# Reading a nanobody interface on glycine cleavage system H protein

The target is a bacterial glycine cleavage system H protein, the small lipoyl-bearing carrier that shuttles intermediates between that system's enzymes.

Target sequence: MSNPNLKFARTHEWVLSEGETAKVGISDFAVKELTDLVFMQLPGVGSEMKVGEVFGEVESVKAVSDLYGPVSGTVAAVNSELPGNLQWLSDDPFGKGWIAEIKLADRKELEALMSQDEYVKFCESQAH

Starting nanobody (VHH): QVQLVESGGGLVQAGGSLRLSCAASGFTSDLLLLRWYRQAPGKEREWVAAIYSDSDGTYYADSVKGRFTISRDNAKNTVYLQMNSLKPEDTAVYYCNVMDLADWPNPPQYWGQGTQVTVSA

Modelled complex:
């Protein structure tokens, strides 16, 4: 049974919405693909998130990878303990692995994102 | 060779309409995020609208919601921005942008040359 409030961007960020707010993180698939994460740059509280624009970054021993806004909104809170506990991204990606909580600019933006079932299929096929 | 070519800009009076086009070529992927940005003189480039190549869901900046519509025609490899109820504040160079999501985690971005939109009071 998929959670209808959990949506996924094609850049592998997830959005868990609740009313006018949502938590944002990266999927366990993304964590696996990036491997050996050693650093995360959180967004600033009060900053604006925009679709497809960089809001943060993660770093593996090999490379820096940007995090892209899955929806638009204002960052209301960040998981300030996450950079010291990056194992949460693997161990509890949709819970303790949250990166930012945002006040959504427009809930209709969620309609362009994938459901969990669609995201699983996307990852399996690397769909075109 | 990826190319993005914008067209459809011009001078229009407040309350008028324009339709911008962005012809895209050279992409080997069908997993794209298609966007419009704009930059007014002396200001930073700002995001306007977005659409995925494989979804009908659309995204808009608050300043243009209800007035602008982004759309695409995949058969023509073209993205459009229909701009209605134009205001002088919409005066800017409008840029087409495409992010190629097939190359995640490092998706490249491509920019067009821009097309000028001028809205007179």
């Amino acid at each position: 049974m998929s959670n209808p409030n959990l949506k996924f961007a094609r850049t592998h960020e997830w959005v868990l919405s609740e009313g006018e707010t949502a938590k944002v993180g990266i999927s366990d698939f993304a964590v696996k693909e990036l491997t050996d994460l050693v650093f995360m740059q959180l967004p600033g509280v009060g900053s604006e998130m925009k679709v497809g624009e960089v809001f943060g970054e993660v770093e593996s021993v090999k490379a820096v990878s940007d995090l892209y806004g899955p929806v638009s909104g204002t960052v209301a809170a960040v998981n300030s303990e996450l950079p010291g506990n990056l194992q949460w991204l693997s161990d509890d990606p949709f819970g303790k692995g949250w990166i930012a909580e945002i006040k959504l600019a427009d809930r209709k933006e969620l309609e362009a994102l994938m459901s969990q079932d669609e995201y699983v299929k996307f990852c399996e096929s690397q769909a075109h | 060779q990826v190319q993005l070519v914008e067209s459809g800009g011009g001078l229009v009076q407040a309350g008028g309409s324009l339709r911008l086009s962005c012809a895209a070529s050279g992409f080997t992927s069908d997993l794209l995020l298609l966007r419009w940005y704009r930059q007014a003189p002396g200001k930073e480039r700002e995001w306007v609208a977005a659409i995925y190549s494989d979804s009908d869901g659309t995204y808009y900046a608050d300043s243009v919601k209800g007035r602008f519509t982004i759309s695409r025609d995949n058969a023509k490899n073209t993205v459009y921005l229909q701009m209605n109820s134009l205001k002088p504040e919409d005066t800017a160079v409008y840029y087409c942008n495409v992010m190629d999501l097939a190359d995640w985690p490092n998706p490249p971005q491509y920019w067009g040359q821009g097309t000028q939109v001028t809205v007179s009071a």

The site combines loop residues (including R10, T11 and K50 to E53), strands (H12, V64 to D66, Y68) and helices (including A30, E33, L34, E109, A112 and F122). Numbering runs sequentially along each chain, without an antibody scheme.

Every structure and binding verdict here comes from computation, not experiment. Each trial makes substitutions in the nanobody and is compared with the template, the best design so far.

## Trial 1: D54I

What happens when isoleucine replaces this CDR2 aspartate?

Prediction: D54I is strongly deleterious. D54 lies against target R10 and forms a salt bridge with it, which isoleucine cannot do. The variant cannot be placed reliably, so the lost charge pair is only a likely cause.

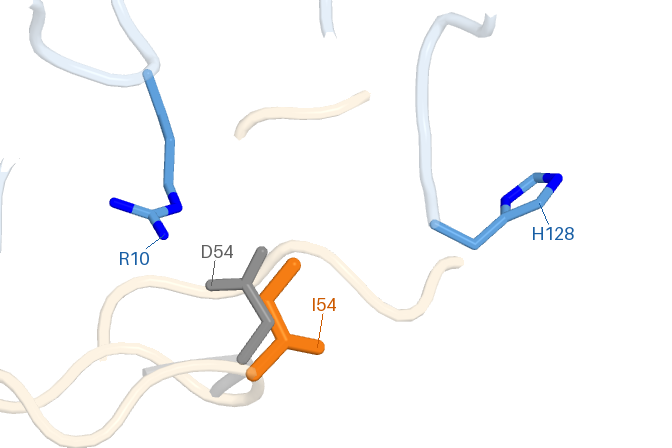
D54I overlaid on the template's pose near target R10 and H128, with the old side chain gray, the new orange and target residues blue. Here and below, any dashes link polar atoms that lie close in one sampled model; the text goes by what most predictions agree on, which may be fewer bonds.

## Trial 2: A50V

How does a slightly larger side chain fare at this CDR2 position?

Prediction: A50V gives a better predicted binder and becomes the template. Alanine makes no consistent contact, while valine just reaches target V51. Framework W47 gains a hydrogen bond to V51's backbone and contact with target E53, although binder L101 leaves target R10. The benefit may come indirectly, through W47.

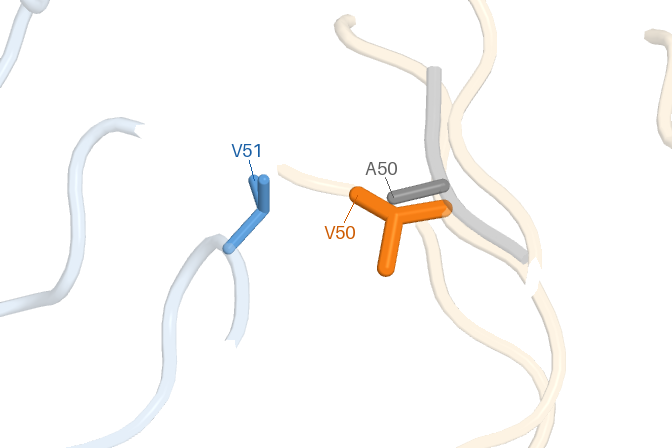
A50V beside target V51.

## Trial 3: Y59N

Can asparagine stand in for this CDR2 tyrosine?

Prediction: Y59N makes a much poorer predicted binder. Tyrosine rests against target V51, E109 and A112, whereas asparagine keeps only E109, adding a hydrogen bond to it. Binder V50, Y52 and L101 gain contacts, but W47 loses its recent ones. A small amide probably cannot replace the ring's broad surface.

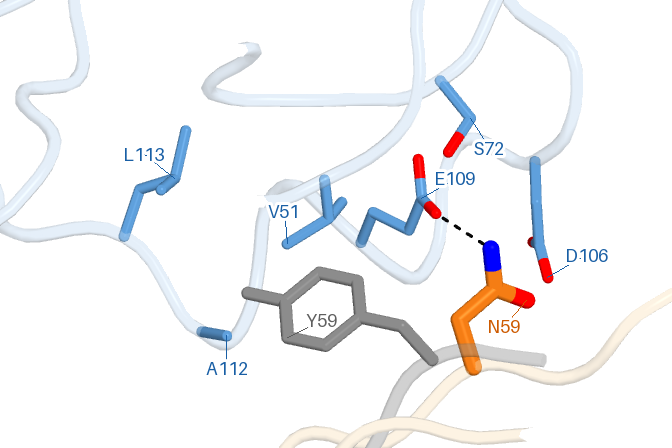
Y59N with target residues including V51, E109 and A112.

## Trial 4: S55P and N106F

What follows from proline in CDR2 and phenylalanine in CDR3?

Prediction: The pair is strongly deleterious. In the template, S55 grazes target R10 and A112, and N106 grazes target V64 and S65. No dependable model of the new complex emerges. Proline could distort its loop or phenylalanine could crowd the strand, and the effects cannot be separated.

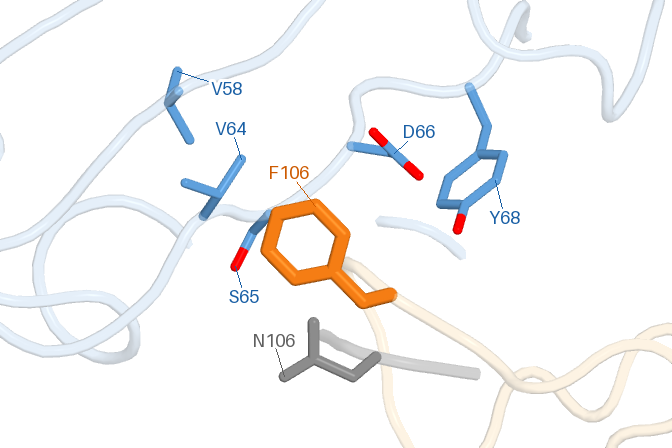
N106F overlaid on the template's pose near target V64, S65, D66 and Y68.

## Trial 5: R35K and D103S

What about lysine in CDR1 together with serine in CDR3?

Prediction: The combination is beneficial, and both substitutions enter the template. K35 keeps arginine's hydrogen bond to the backbone of target G52, and neither residue at 103 holds a consistent contact. The contacts do not explain the gain or show which substitution supplies it.

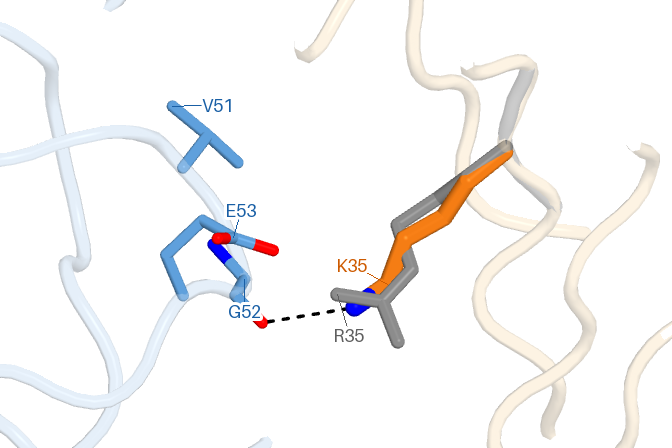
R35K beside target V51, G52 and E53.

## Trial 6: M99W and Q109F

How do two aromatic substitutions in CDR3 fare?

Prediction: This is a far poorer predicted binder. Template M99 lies against target Y68, which binder Q109 only brushes. Rings can stack with tyrosine, but these may be too bulky together. The variant's pose is too uncertain to tell.

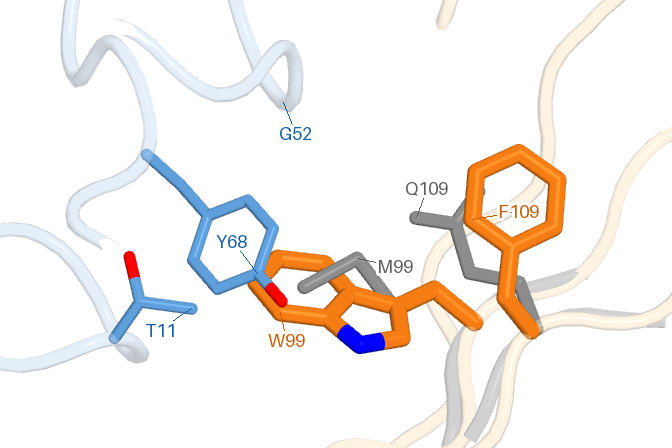
M99W and Q109F overlaid on the template's pose near target T11, G52 and Y68.

## Trial 7: Y59R

What does a positive charge do at binder position 59?

Prediction: Y59R is strongly deleterious. Arginine retains contact with target V51 and E109 and forms a salt bridge to E109, but loses A112. Binder V50 also settles against V51. As with asparagine, a polar bond to E109 apparently fails to compensate for the missing ring.

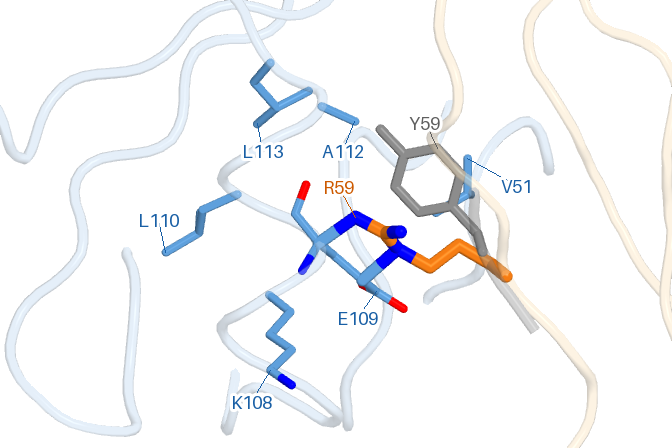
Y59R with target residues including V51, E109 and A112.

## Trial 8: L33F, Y52I and Y59R

What if arginine 59 comes with phenylalanine in CDR1 and isoleucine in CDR2?

Prediction: The trio yields a much poorer predicted binder. Template L33 skims target G52, Y52 rests on R10, and Y59 spans V51, E109 and A112. The replacements have no trustworthy placement. Because Y59R is already costly alone, this says little about the other two.

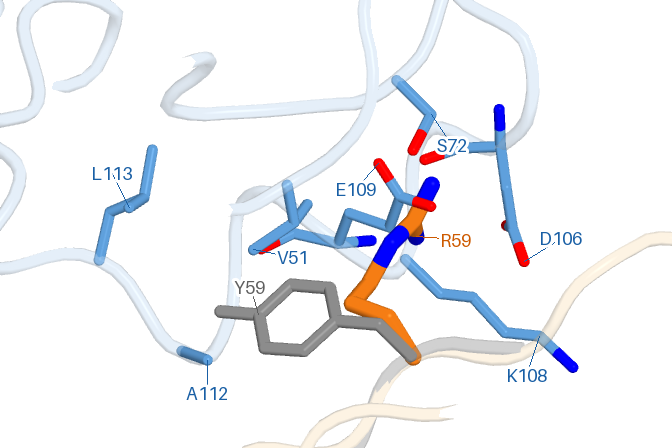
Y59R overlaid on the template's pose near target V51, E109 and A112.

## Trial 9: L33S, L101H and W104L

What comes of serine in CDR1 with histidine and leucine in CDR3?

Prediction: The set is strongly deleterious. Template L33 and L101 make only glancing contacts, but W104 nestles among target T11, H12, A30, E33 and L34 and hydrogen-bonds to T11's backbone. Leucine lacks both the broad indole and its NH donor. That makes W104L the leading suspect, though it is not isolated and the new pose is unresolved.

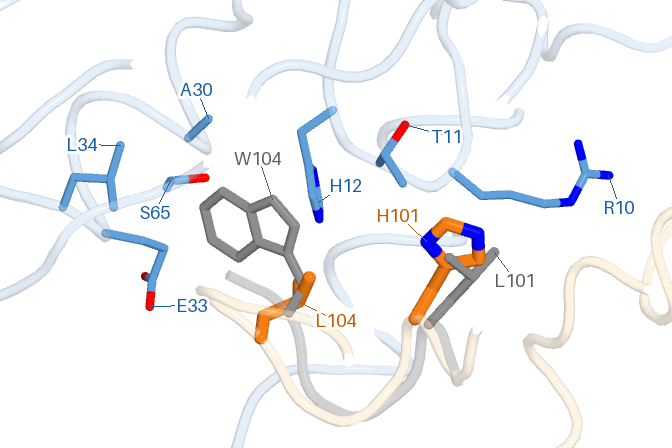
W104L and L101H overlaid on the template's pose near target R10, T11, H12, A30, E33 and L34.

## Trial 10: Y52P

How does proline compare with tyrosine at this CDR2 position?

Prediction: Y52P is a far poorer predicted binder. Tyrosine lies against target R10, which proline hardly reaches. The cost may reflect the loss of an aromatic face beside arginine, a constrained loop backbone, or both.

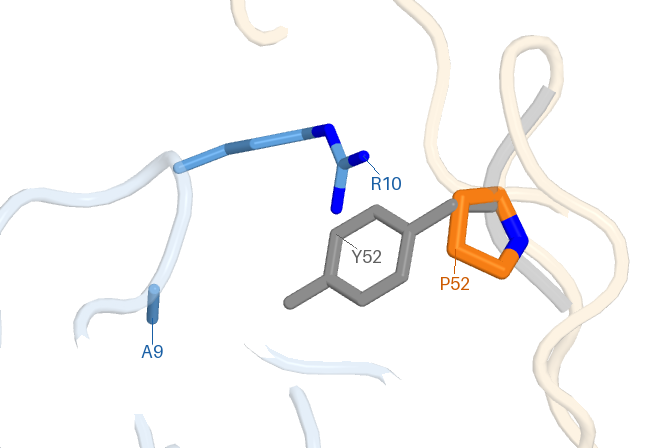
Y52P beside target A9 and R10.

## Trial 11: G57R

What happens when this CDR2 glycine becomes arginine?

Prediction: G57R is strongly deleterious. Glycine lightly touches target A112, and arginine's contacts cannot be assigned with confidence. A long cation may lack room here or be repelled by nearby target R10, or the loop may need glycine's flexibility.

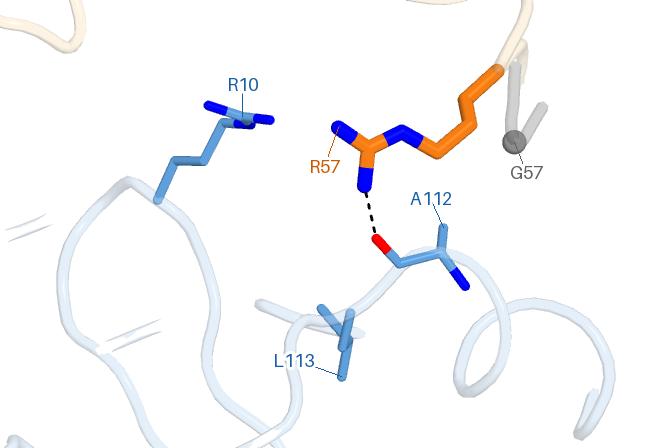
G57R with target R10, A112 and L113.

## Trial 12: Y52F, D54E and P107R

How do two conservative CDR2 substitutions fare alongside arginine in CDR3?

Prediction: Together they produce a much poorer predicted binder. Template Y52 and D54 engage target R10, while P107 sits against target Y68. Phenylalanine keeps the ring and glutamate the charge, so replacing rigid proline is the largest chemical change. Still, the complex is too uncertain to assign blame.

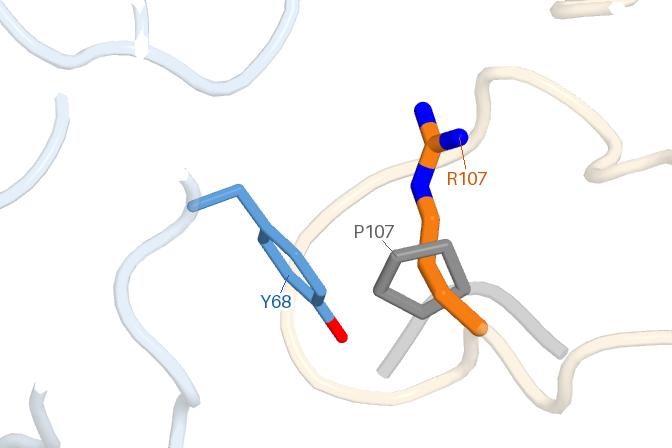
P107R overlaid on the template's pose near target Y68.

## Trial 13: V50A, Y59H and A102S

What results from restoring alanine 50, with histidine in CDR2 and serine in CDR3?

Prediction: This is a better predicted binder, and all three substitutions carry forward. H59 keeps target V51 and E109 and hydrogen-bonds to E109, while giving up A112. Histidine offers a ring as well as a polar bond, which may distinguish it from asparagine and arginine.

A50 grazes V51 as valine did, and S102 brushes target Q126, where alanine had no regular contact. Binder L33 and Y52 now meet V51, and Y52 also reaches A112, but framework K65 loses its salt bridge to target D106. No single substitution can take the credit.

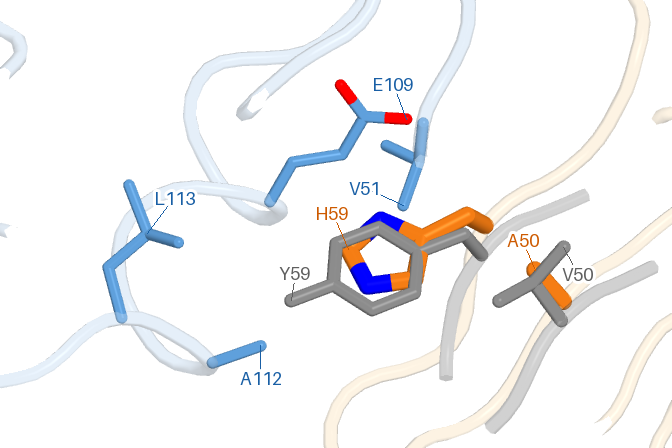
Y59H and V50A with target V51, E109, A112 and L113.

## Trial 14: L33M and A50Q

What do longer side chains do at these CDR1 and CDR2 positions?

Prediction: The pair is strongly deleterious. Q50 contacts target V51 more fully than alanine, but M33 leaves V51 and only skims target G52. Binder K65 regains its salt bridge, while W47 loses target K50 and V51, including the backbone hydrogen bond. Glutamine may crowd W47, though methionine could also contribute.

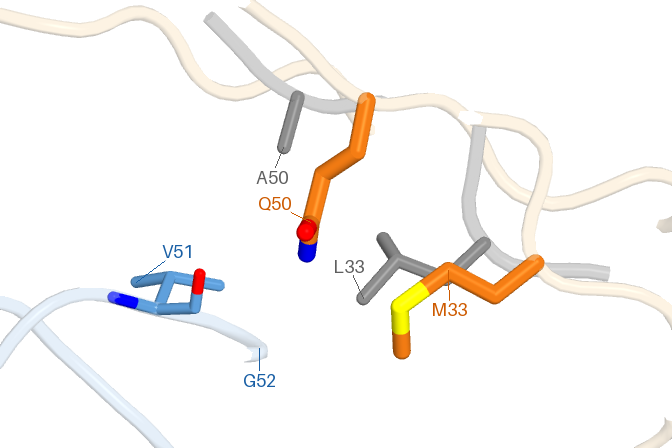
L33M and A50Q beside target V51 and G52.

## Trial 15: L31T, P105T and N106I

How does the interface respond to threonine in CDR1, plus threonine and isoleucine in CDR3?

Prediction: The result is a far poorer predicted binder. Position 31 trades target F122 for R10. T105 loses proline's contact with target L34, keeps S65, and adds backbone hydrogen bonds with S65 and D66. I106 lacks asparagine's hydrogen bond to the backbone of target V64.

Binder M99 gains target G52, but Y52 leaves V51 and W104 loses its bond to T11. The new bonds apparently cannot offset these scattered losses.

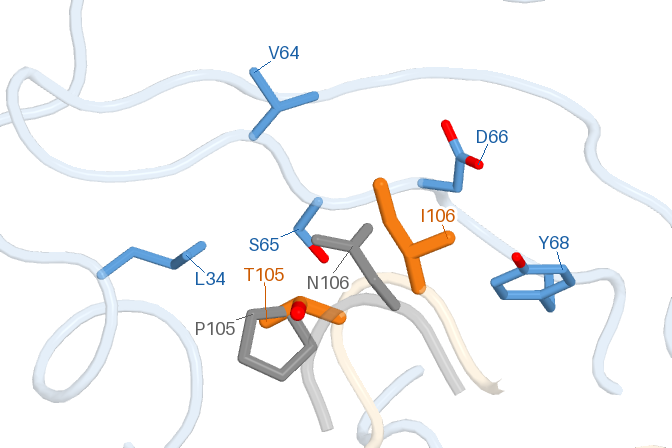
P105T and N106I with target L34, V64, S65, D66 and Y68.

## Trial 16: L31Y and Y52L

What if a CDR1 leucine and a CDR2 tyrosine exchange identities?

Prediction: The exchange is strongly deleterious. Template L31 meets target F122, and Y52 spans target R10, V51 and A112. Leucine may cover that stretch poorly, or tyrosine may crowd F122. Without a reliable pose, both remain conjecture.

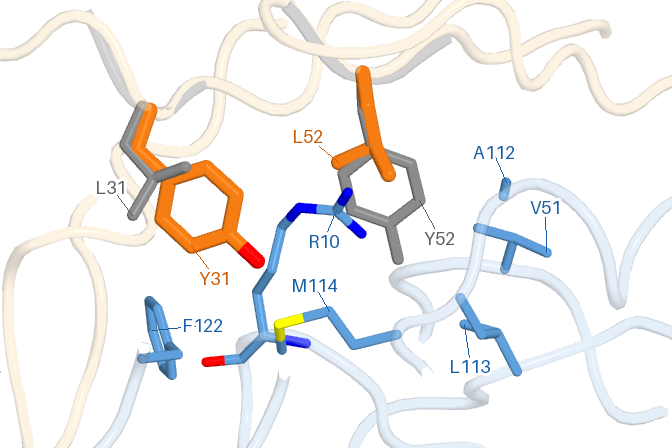
Y52L and L31Y overlaid on the template's pose near target R10, V51, A112 and F122.

## The resulting design

The best design comes from trial 13 and differs from the start by R35K, Y59H, A102S and D103S. It is a far better predicted binder than the start, with a confidently modelled interface.

Final sequence: QVQLVESGGGLVQAGGSLRLSCAASGFTSDLLLLKWYRQAPGKEREWVAAIYSDSDGTHYADSVKGRFTISRDNAKNTVYLQMNSLKPEDTAVYYCNVMDLSSWPNPPQYWGQGTQVTVSA

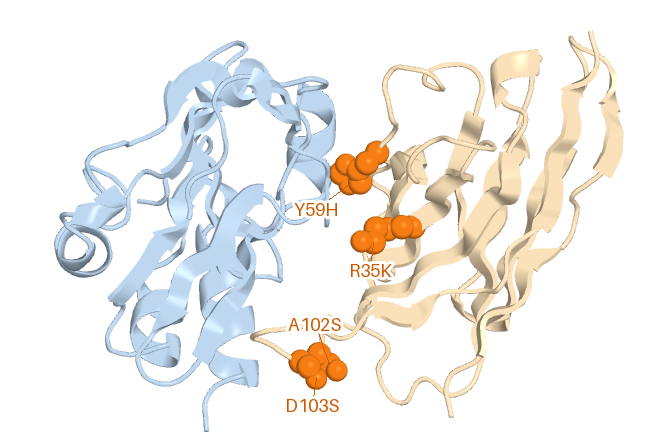
The whole final complex, with the target pale blue, the binder pale orange and side chains that differ from the start as orange spheres.

## What this target wants

Around target R10, the predictions favor an acidic binder D54 and an aromatic Y52. Near target V51 and E109, they favor a ring at binder position 59, tyrosine or histidine, with small alanine or valine at 50 and glycine at 57. Binder K35, Y37 and W47 supply modelled hydrogen bonds to target G52, E53 and V51, respectively.

In CDR3, the favored designs keep W104's indole between target T11 and L34, P105 against L34, and N106's amide beside V64. Nonpolar M99 and P107 meet target Y68, and in CDR1, L31 and L33 meet F122 and V51. These preferences are less certain, since those positions change only in combinations.

The predictions argue against removing the charge at 54, placing proline at 52 or arginine at 57, and trading the ring at 59 for a polar bond alone. New hydrogen bonds and salt bridges do not guarantee a better predicted binder when existing packing is lost.